The target was a DUF493 domain-containing protein from Cytophagales.

Target sequence: MSTDHEEQIARFKEKLEAQHKFPGPYLFKFIVPSAKIAELKGKVLKGVSWIEKPSRNGRFVSLTAKVRVKSSDEVIQVYQKAKEVEGLMSL

Starting nanobody (VHH) sequence: QVKLEESGGGLVQAGGSLRLSCAASGSTSSILDIGWFRQAPGKEREFVADIVITFGSTYYADSVKGRFTIYRDNYKNTVYLQMNSLKPEDTAVYYCNAEIMYGFRQYWGQGTQVTVSS

Every structure here was predicted, and every binding outcome was inferred from those models rather than measured.

The first mutant combined D50S and F55M in the binder's CDR2 with G103P in CDR3, and it scored far below the starting design, its parent. In the parent, D50 formed a salt bridge with target R56 and a hydrogen bond with N57, while F55 lay against target F60, G87 and M89. The backbone of G103 hydrogen-bonded to target K53. The mutant could not be placed reliably on the target, so the lost charge, the lost ring and the stiffer backbone all remained possible causes.

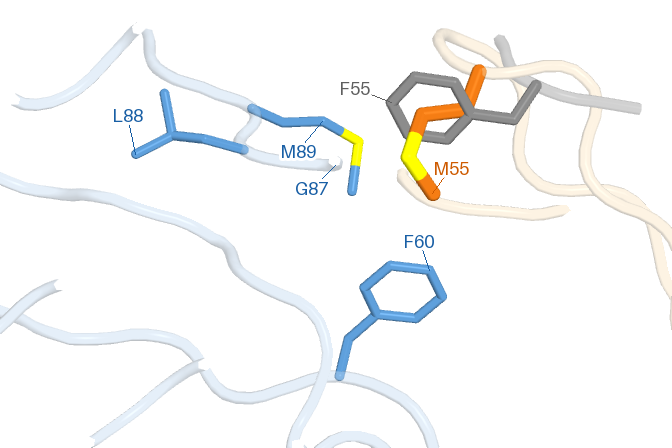
Binder edit F55M is shown with target F60, G87, L88 and M89, with the old side chain in gray, the new one in orange and target residues in blue. The close-ups each come from a single predicted structure, whose polar contacts are dashed; some don't hold up in repeat predictions, and the text doesn't count them.

With Y102H and F104L in CDR3, the next mutant scored below the parent. Y102 had only grazed target L91, whereas F104 had nestled among target I31, K53, P54, S55, V61 and S62. No dependable model of the new contacts emerged, but leucine may have filled that largely strand-lined patch less well than a broad aromatic ring.

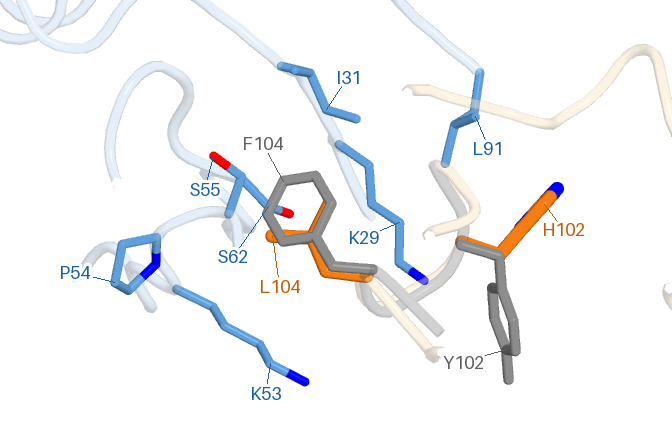
Binder edits F104L and Y102H appear with target K29, I31, K53, P54, S55, S62 and L91.

D33N in CDR1, Y59Q in CDR2 and M101P in CDR3 were together predicted to impair binding severely. D33 had formed a salt bridge with target R56, Y59 had rested on target R59, and M101 had covered the target's hydrophobic I31, M89 and L91. The edits removed a charge and a ring and constrained the CDR3 backbone. With the resulting binding mode uncertain, their effects could not be separated.

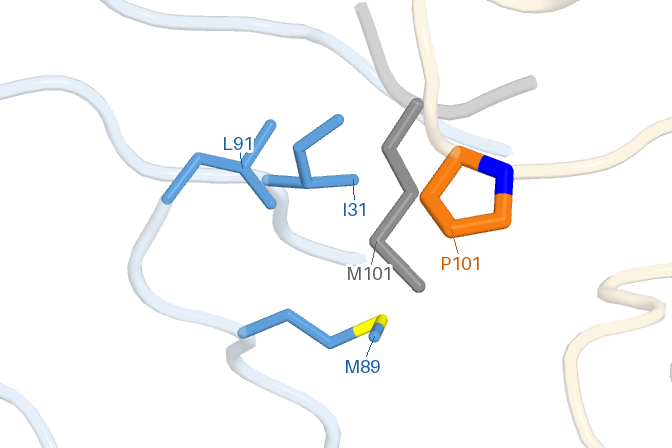
Binder edit M101P is drawn beside target I31, M89 and L91.

A mutant carrying M101V and F104Y scored far below the parent. Both original side chains had touched target I31, and the new ones could not be located with confidence. Valine is shorter than methionine and may have fallen short of target M89 and L91, while tyrosine adds a hydroxyl that needs room and a polar partner. Even chemically similar replacements can be costly in combination.

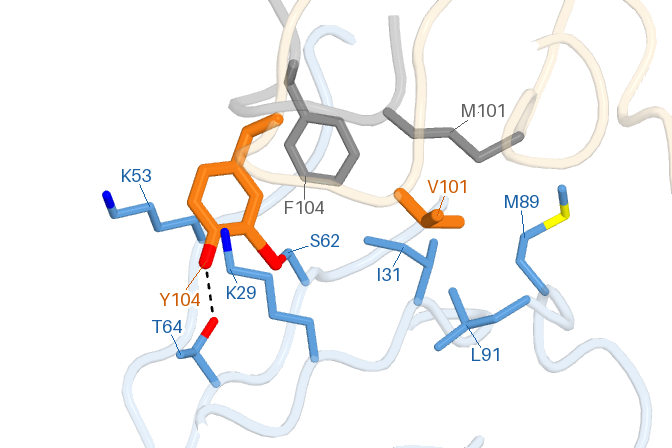
Binder edits F104Y and M101V are shown among target K29, I31, K53, S62, T64, M89 and L91.

The pair M101K and Y102I was predicted to improve binding. K101 kept the contact with target I31 but gave up M89 and L91, while I102 settled against target L91, which the tyrosine had hardly reached. Lysine's long hydrocarbon stem can stand in for part of a methionine, so the two neighbors may have shared the hydrophobic surface more effectively. Neither edit was tested alone, and both were carried into the new parent.

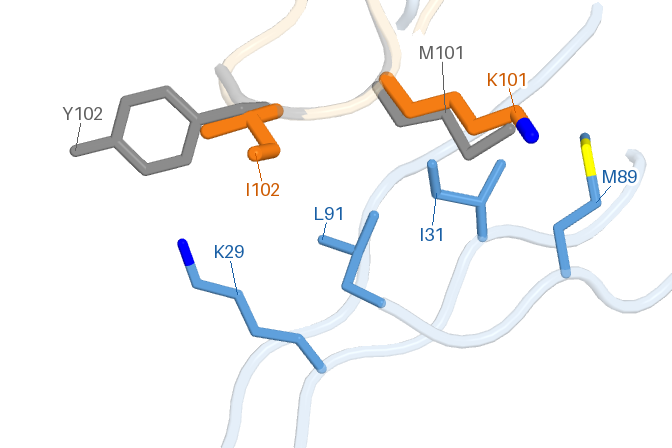
Binder edits M101K and Y102I appear beside target K29, I31, M89 and L91.

K101S, G103E and F104L, all in CDR3, gave a mutant that scored far below this parent. K101 had leaned on target I31, the G103 backbone had bonded to target K53, and F104 had occupied the patch around target P54 and V61. The prediction gave no trustworthy arrangement for the mutant. Smaller side chains at 101 and 104 plausibly reduced packing, and replacing glycine may have restricted the loop's shape.

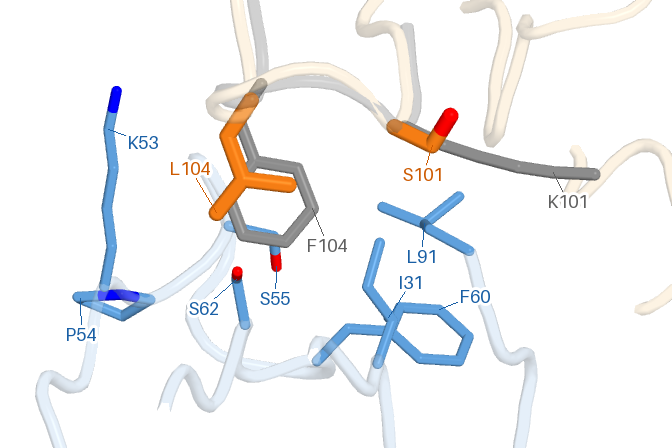
Binder edits F104L and K101S are drawn with target I31, K53, P54, S55, F60, S62 and L91.

In CDR2, F55L with Y59R was predicted to impair binding. L55 still touched target F60 and M89 but no longer reached G87. The new arginine at binder position 59 contacted target N57 and R59, which put two positive side chains close together. Repulsion there, the reduced reach of leucine, or both could account for the decline.

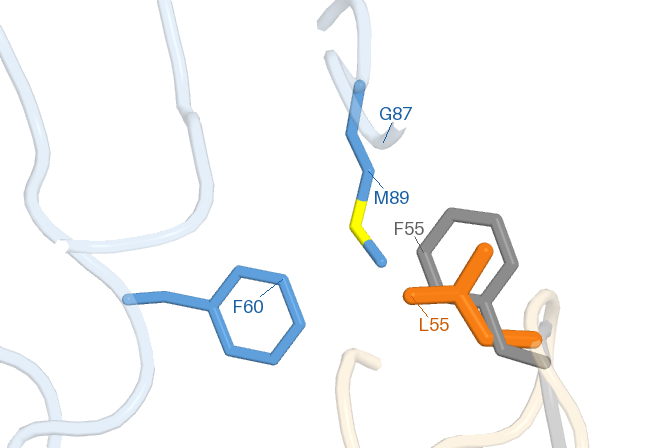
Binder edit F55L is shown against target F60, G87 and M89.

The mutant with Y59W, N97W and E99Q scored far below the parent. Y59 had lain against target R59. In CDR3, N97 had hydrogen-bonded to target R56, and E99 had packed against target S55 and R56 while bonding to the R56 backbone. Two bulky tryptophans may have crowded this target loop, although the modelled complex was too uncertain to show it.

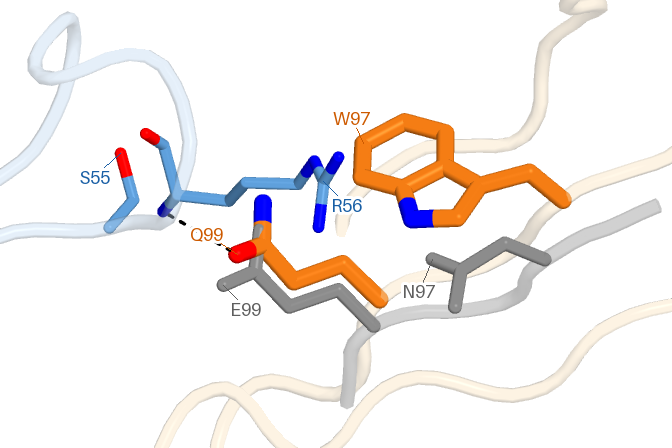
Binder edits E99Q and N97W appear with target S55 and R56.

Pairing L32F in CDR1 with E99Q produced a mutant that scored above the parent. F32 retained leucine's contacts with target F60 and M89 and added I31, suggesting that the larger ring spanned this hydrophobic surface better. Q99 preserved the packing on target S55 and R56 and the backbone hydrogen bond, which needs no charge. Elsewhere, binder T54 gained a contact with target M89, and binder F55 lost its contact with target F60. Both edits passed into the new parent, and the result made E99Q alone an unlikely explanation for the preceding decline.

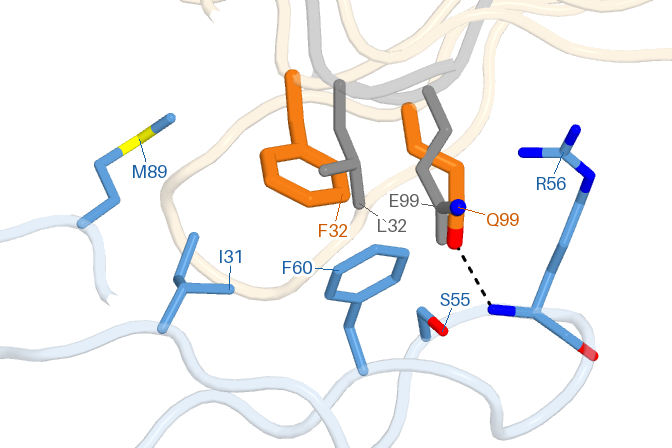
Binder edits L32F and E99Q are drawn with target I31, S55, R56, F60 and M89.

D33Y together with the reversion K101M was predicted to impair binding sharply. In this parent, D33 paired with target R56, and K101 now lay on target M89 and L91. The mutant's position on the target was unresolved. Because methionine had fitted at 101 in the starting design, suspicion fell more on exchanging a small acid for a large ring at 33, though this pair did not isolate it.

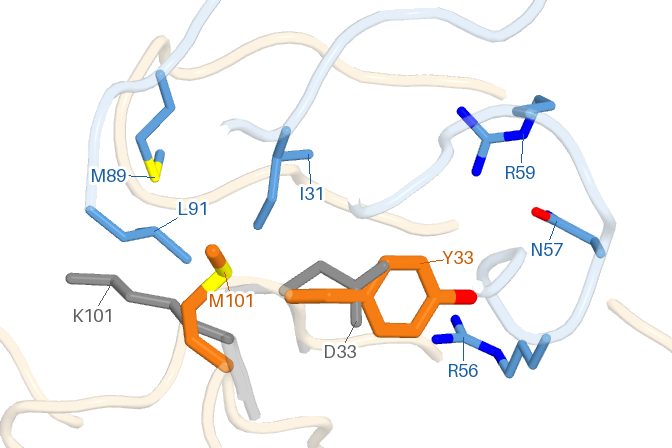
Binder edits K101M and D33Y are overlaid on the parent's pose, with target I31, R56, N57, R59, M89 and L91.

A mutant bearing F32P and F104I scored far below the parent. F32 had covered target I31, F60 and M89, and F104 also touched target I31 and F60 within its wider patch. No reliable complex was obtained, but removing both rings probably stripped away much of the hydrophobic packing, and proline may also have distorted CDR1.

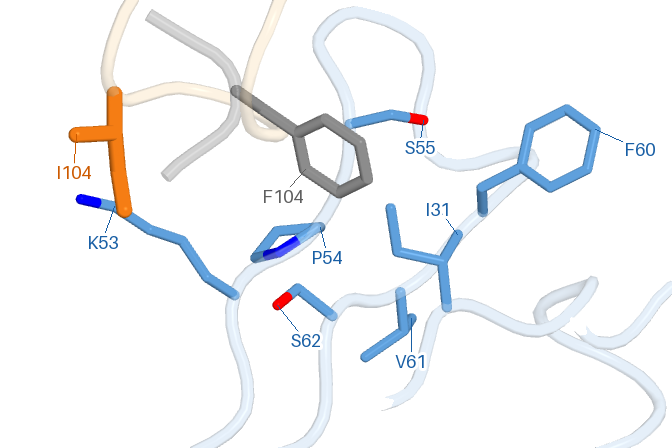
Binder edit F104I is superimposed on the parent's pose, among target I31, K53, P54, S55, F60, V61 and S62.

The combination of F32G, D33G and D50E was predicted to impair binding greatly. The glycines removed the ring on target I31, F60 and M89 and a salt bridge to target R56, and they may have loosened CDR1. D50 had bridged to both R56 and R59 of the target, a geometry that the longer glutamate might not reproduce despite its equal charge. The new contacts could not be established.

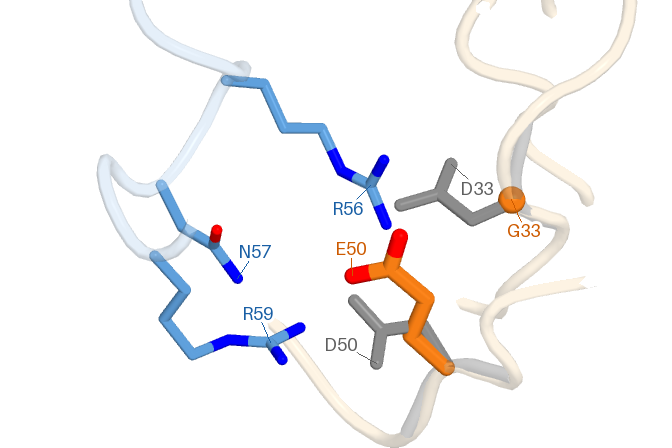
Binder edits D50E and D33G are laid onto the parent's pose beside target R56, N57 and R59.

With F32P and Y59W, the mutant scored far below the parent. The binder adopted a different pose, in which P32 had no consistent contact with the target and W59 lay on target H20, whereas Y59 had touched target R59. Losing the ring that covered target I31, F60 and M89 may have helped dislodge the original arrangement. A new contact means little if the whole binder has moved to make it.

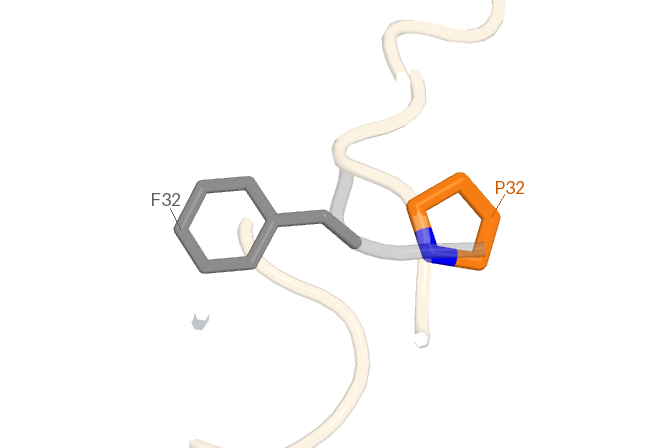
Binder edit F32P is shown with the parent laid onto the mutant's pose, with no target residue near enough to draw.

D33Y combined with Y59W scored far below the parent. Y33 exchanged the salt bridge to target R56 for a hydrogen bond to N57 and packing on N57 and F60. W59 kept its contact with target R59 and added F60. These extra contacts did not explain the decline. Perhaps two larger rings crowded the region around target F60, or R56 was left with too little negative charge nearby.

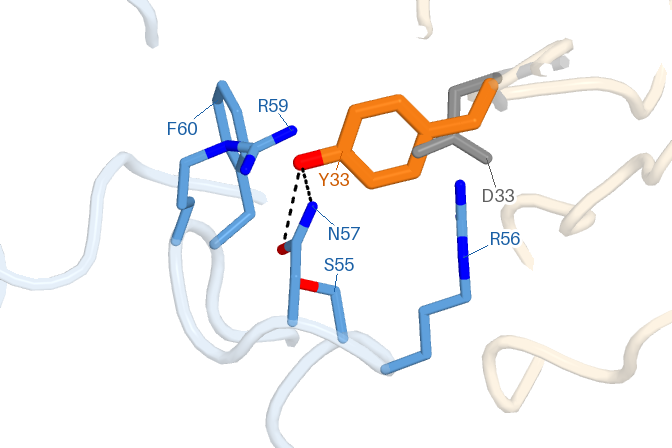
Binder edit D33Y appears with target S55, R56, N57, R59 and F60.

Together, D33E, D50L and V52Y were predicted to impair binding severely. The two aspartates had paired with target R56, D50 had also paired with target R59, and the small V52 had sat against target F60. The mutant lacked a credible docked arrangement. Leucine cannot form salt bridges, glutamate may have misplaced the remaining charge, and tyrosine may have been too large for valine's space.

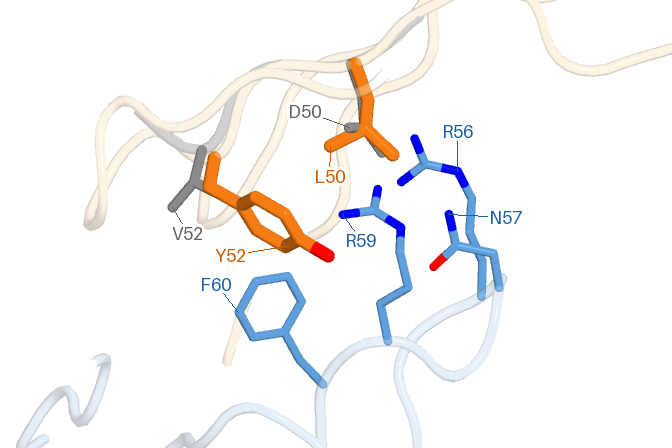
Binder edits D50L and V52Y are overlaid on the parent's pose, with target R56, N57, R59 and F60.

The mutant carrying D33M, T54K and Q99E scored above the parent. M33 gave up the salt bridge to target R56 and packed against F60, while the restored E99 formed a salt bridge with target R56 and kept the backbone hydrogen bond. K54 touched target M89, as threonine had. Binder F55 lost contact with target M89, binder F104 with target F60, and binder N97 no longer bonded to target R56. One reading is that E99 took over the charge pairing, freeing position 33 for a flexible hydrophobic side chain, but no edit could be credited alone. All three were kept.

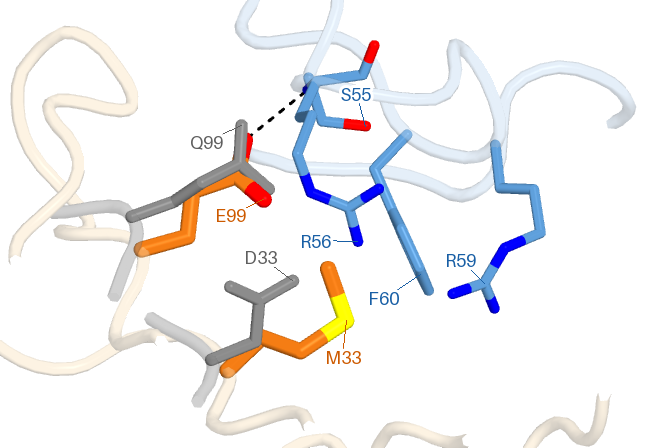
Binder edits Q99E and D33M are drawn beside target S55, R56, R59 and F60.

This mutant was the best design overall. It scored far above the start, with a moderately confident predicted interface. It carried L32F, D33M, T54K, M101K and Y102I, position 99 having returned to glutamate.

Final sequence: QVKLEESGGGLVQAGGSLRLSCAASGSTSSIFMIGWFRQAPGKEREFVADIVIKFGSTYYADSVKGRFTIYRDNYKNTVYLQMNSLKPEDTAVYYCNAEIKIGFRQYWGQGTQVTVSS

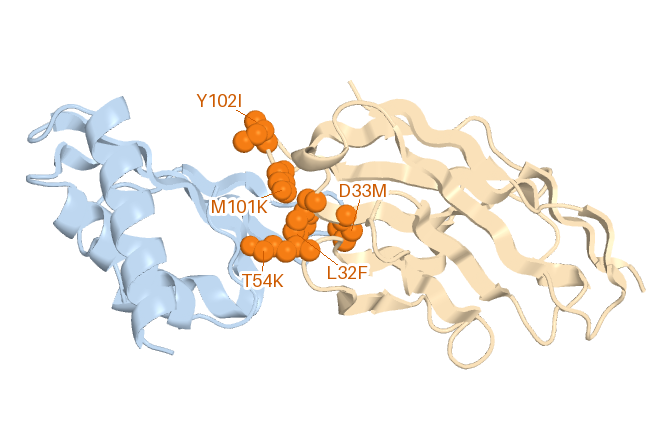
The whole final complex is shown with the target in pale blue, the binder in pale orange and the side chains that differ from the start as orange spheres.

The predictions favored a binder that met the target's arginine-bearing loop with well-placed acids. Binder D50 paired with target R56 and R59, and E99 engaged both the side chain and backbone of target R56. Around them, framework F37 and CDR3 Q106 packed against target R56, and Y59 against target R59. An acid at binder position 33 or 99 could be given up, but every parent kept at least one of them alongside D50.

On the neighboring hydrophobic surface, the predictions favored phenylalanine at binder positions 32 and 104, both touching target I31, with M33 and the compact V52 against target F60. Binder F55 covered target G87 and L88, the long lysines at 54 and 101 both reached target M89, and I102 finished against target K29.

The models disfavored mutants that replaced D50, F55, G103 or F104, put proline in the contacting loops, shortened the side chain at 32 or 101, placed arginine opposite target R59, or introduced larger rings at 33, 52, 59 or 97. Because these edits always came in combinations, each is a caution drawn from the predictions rather than an isolated effect.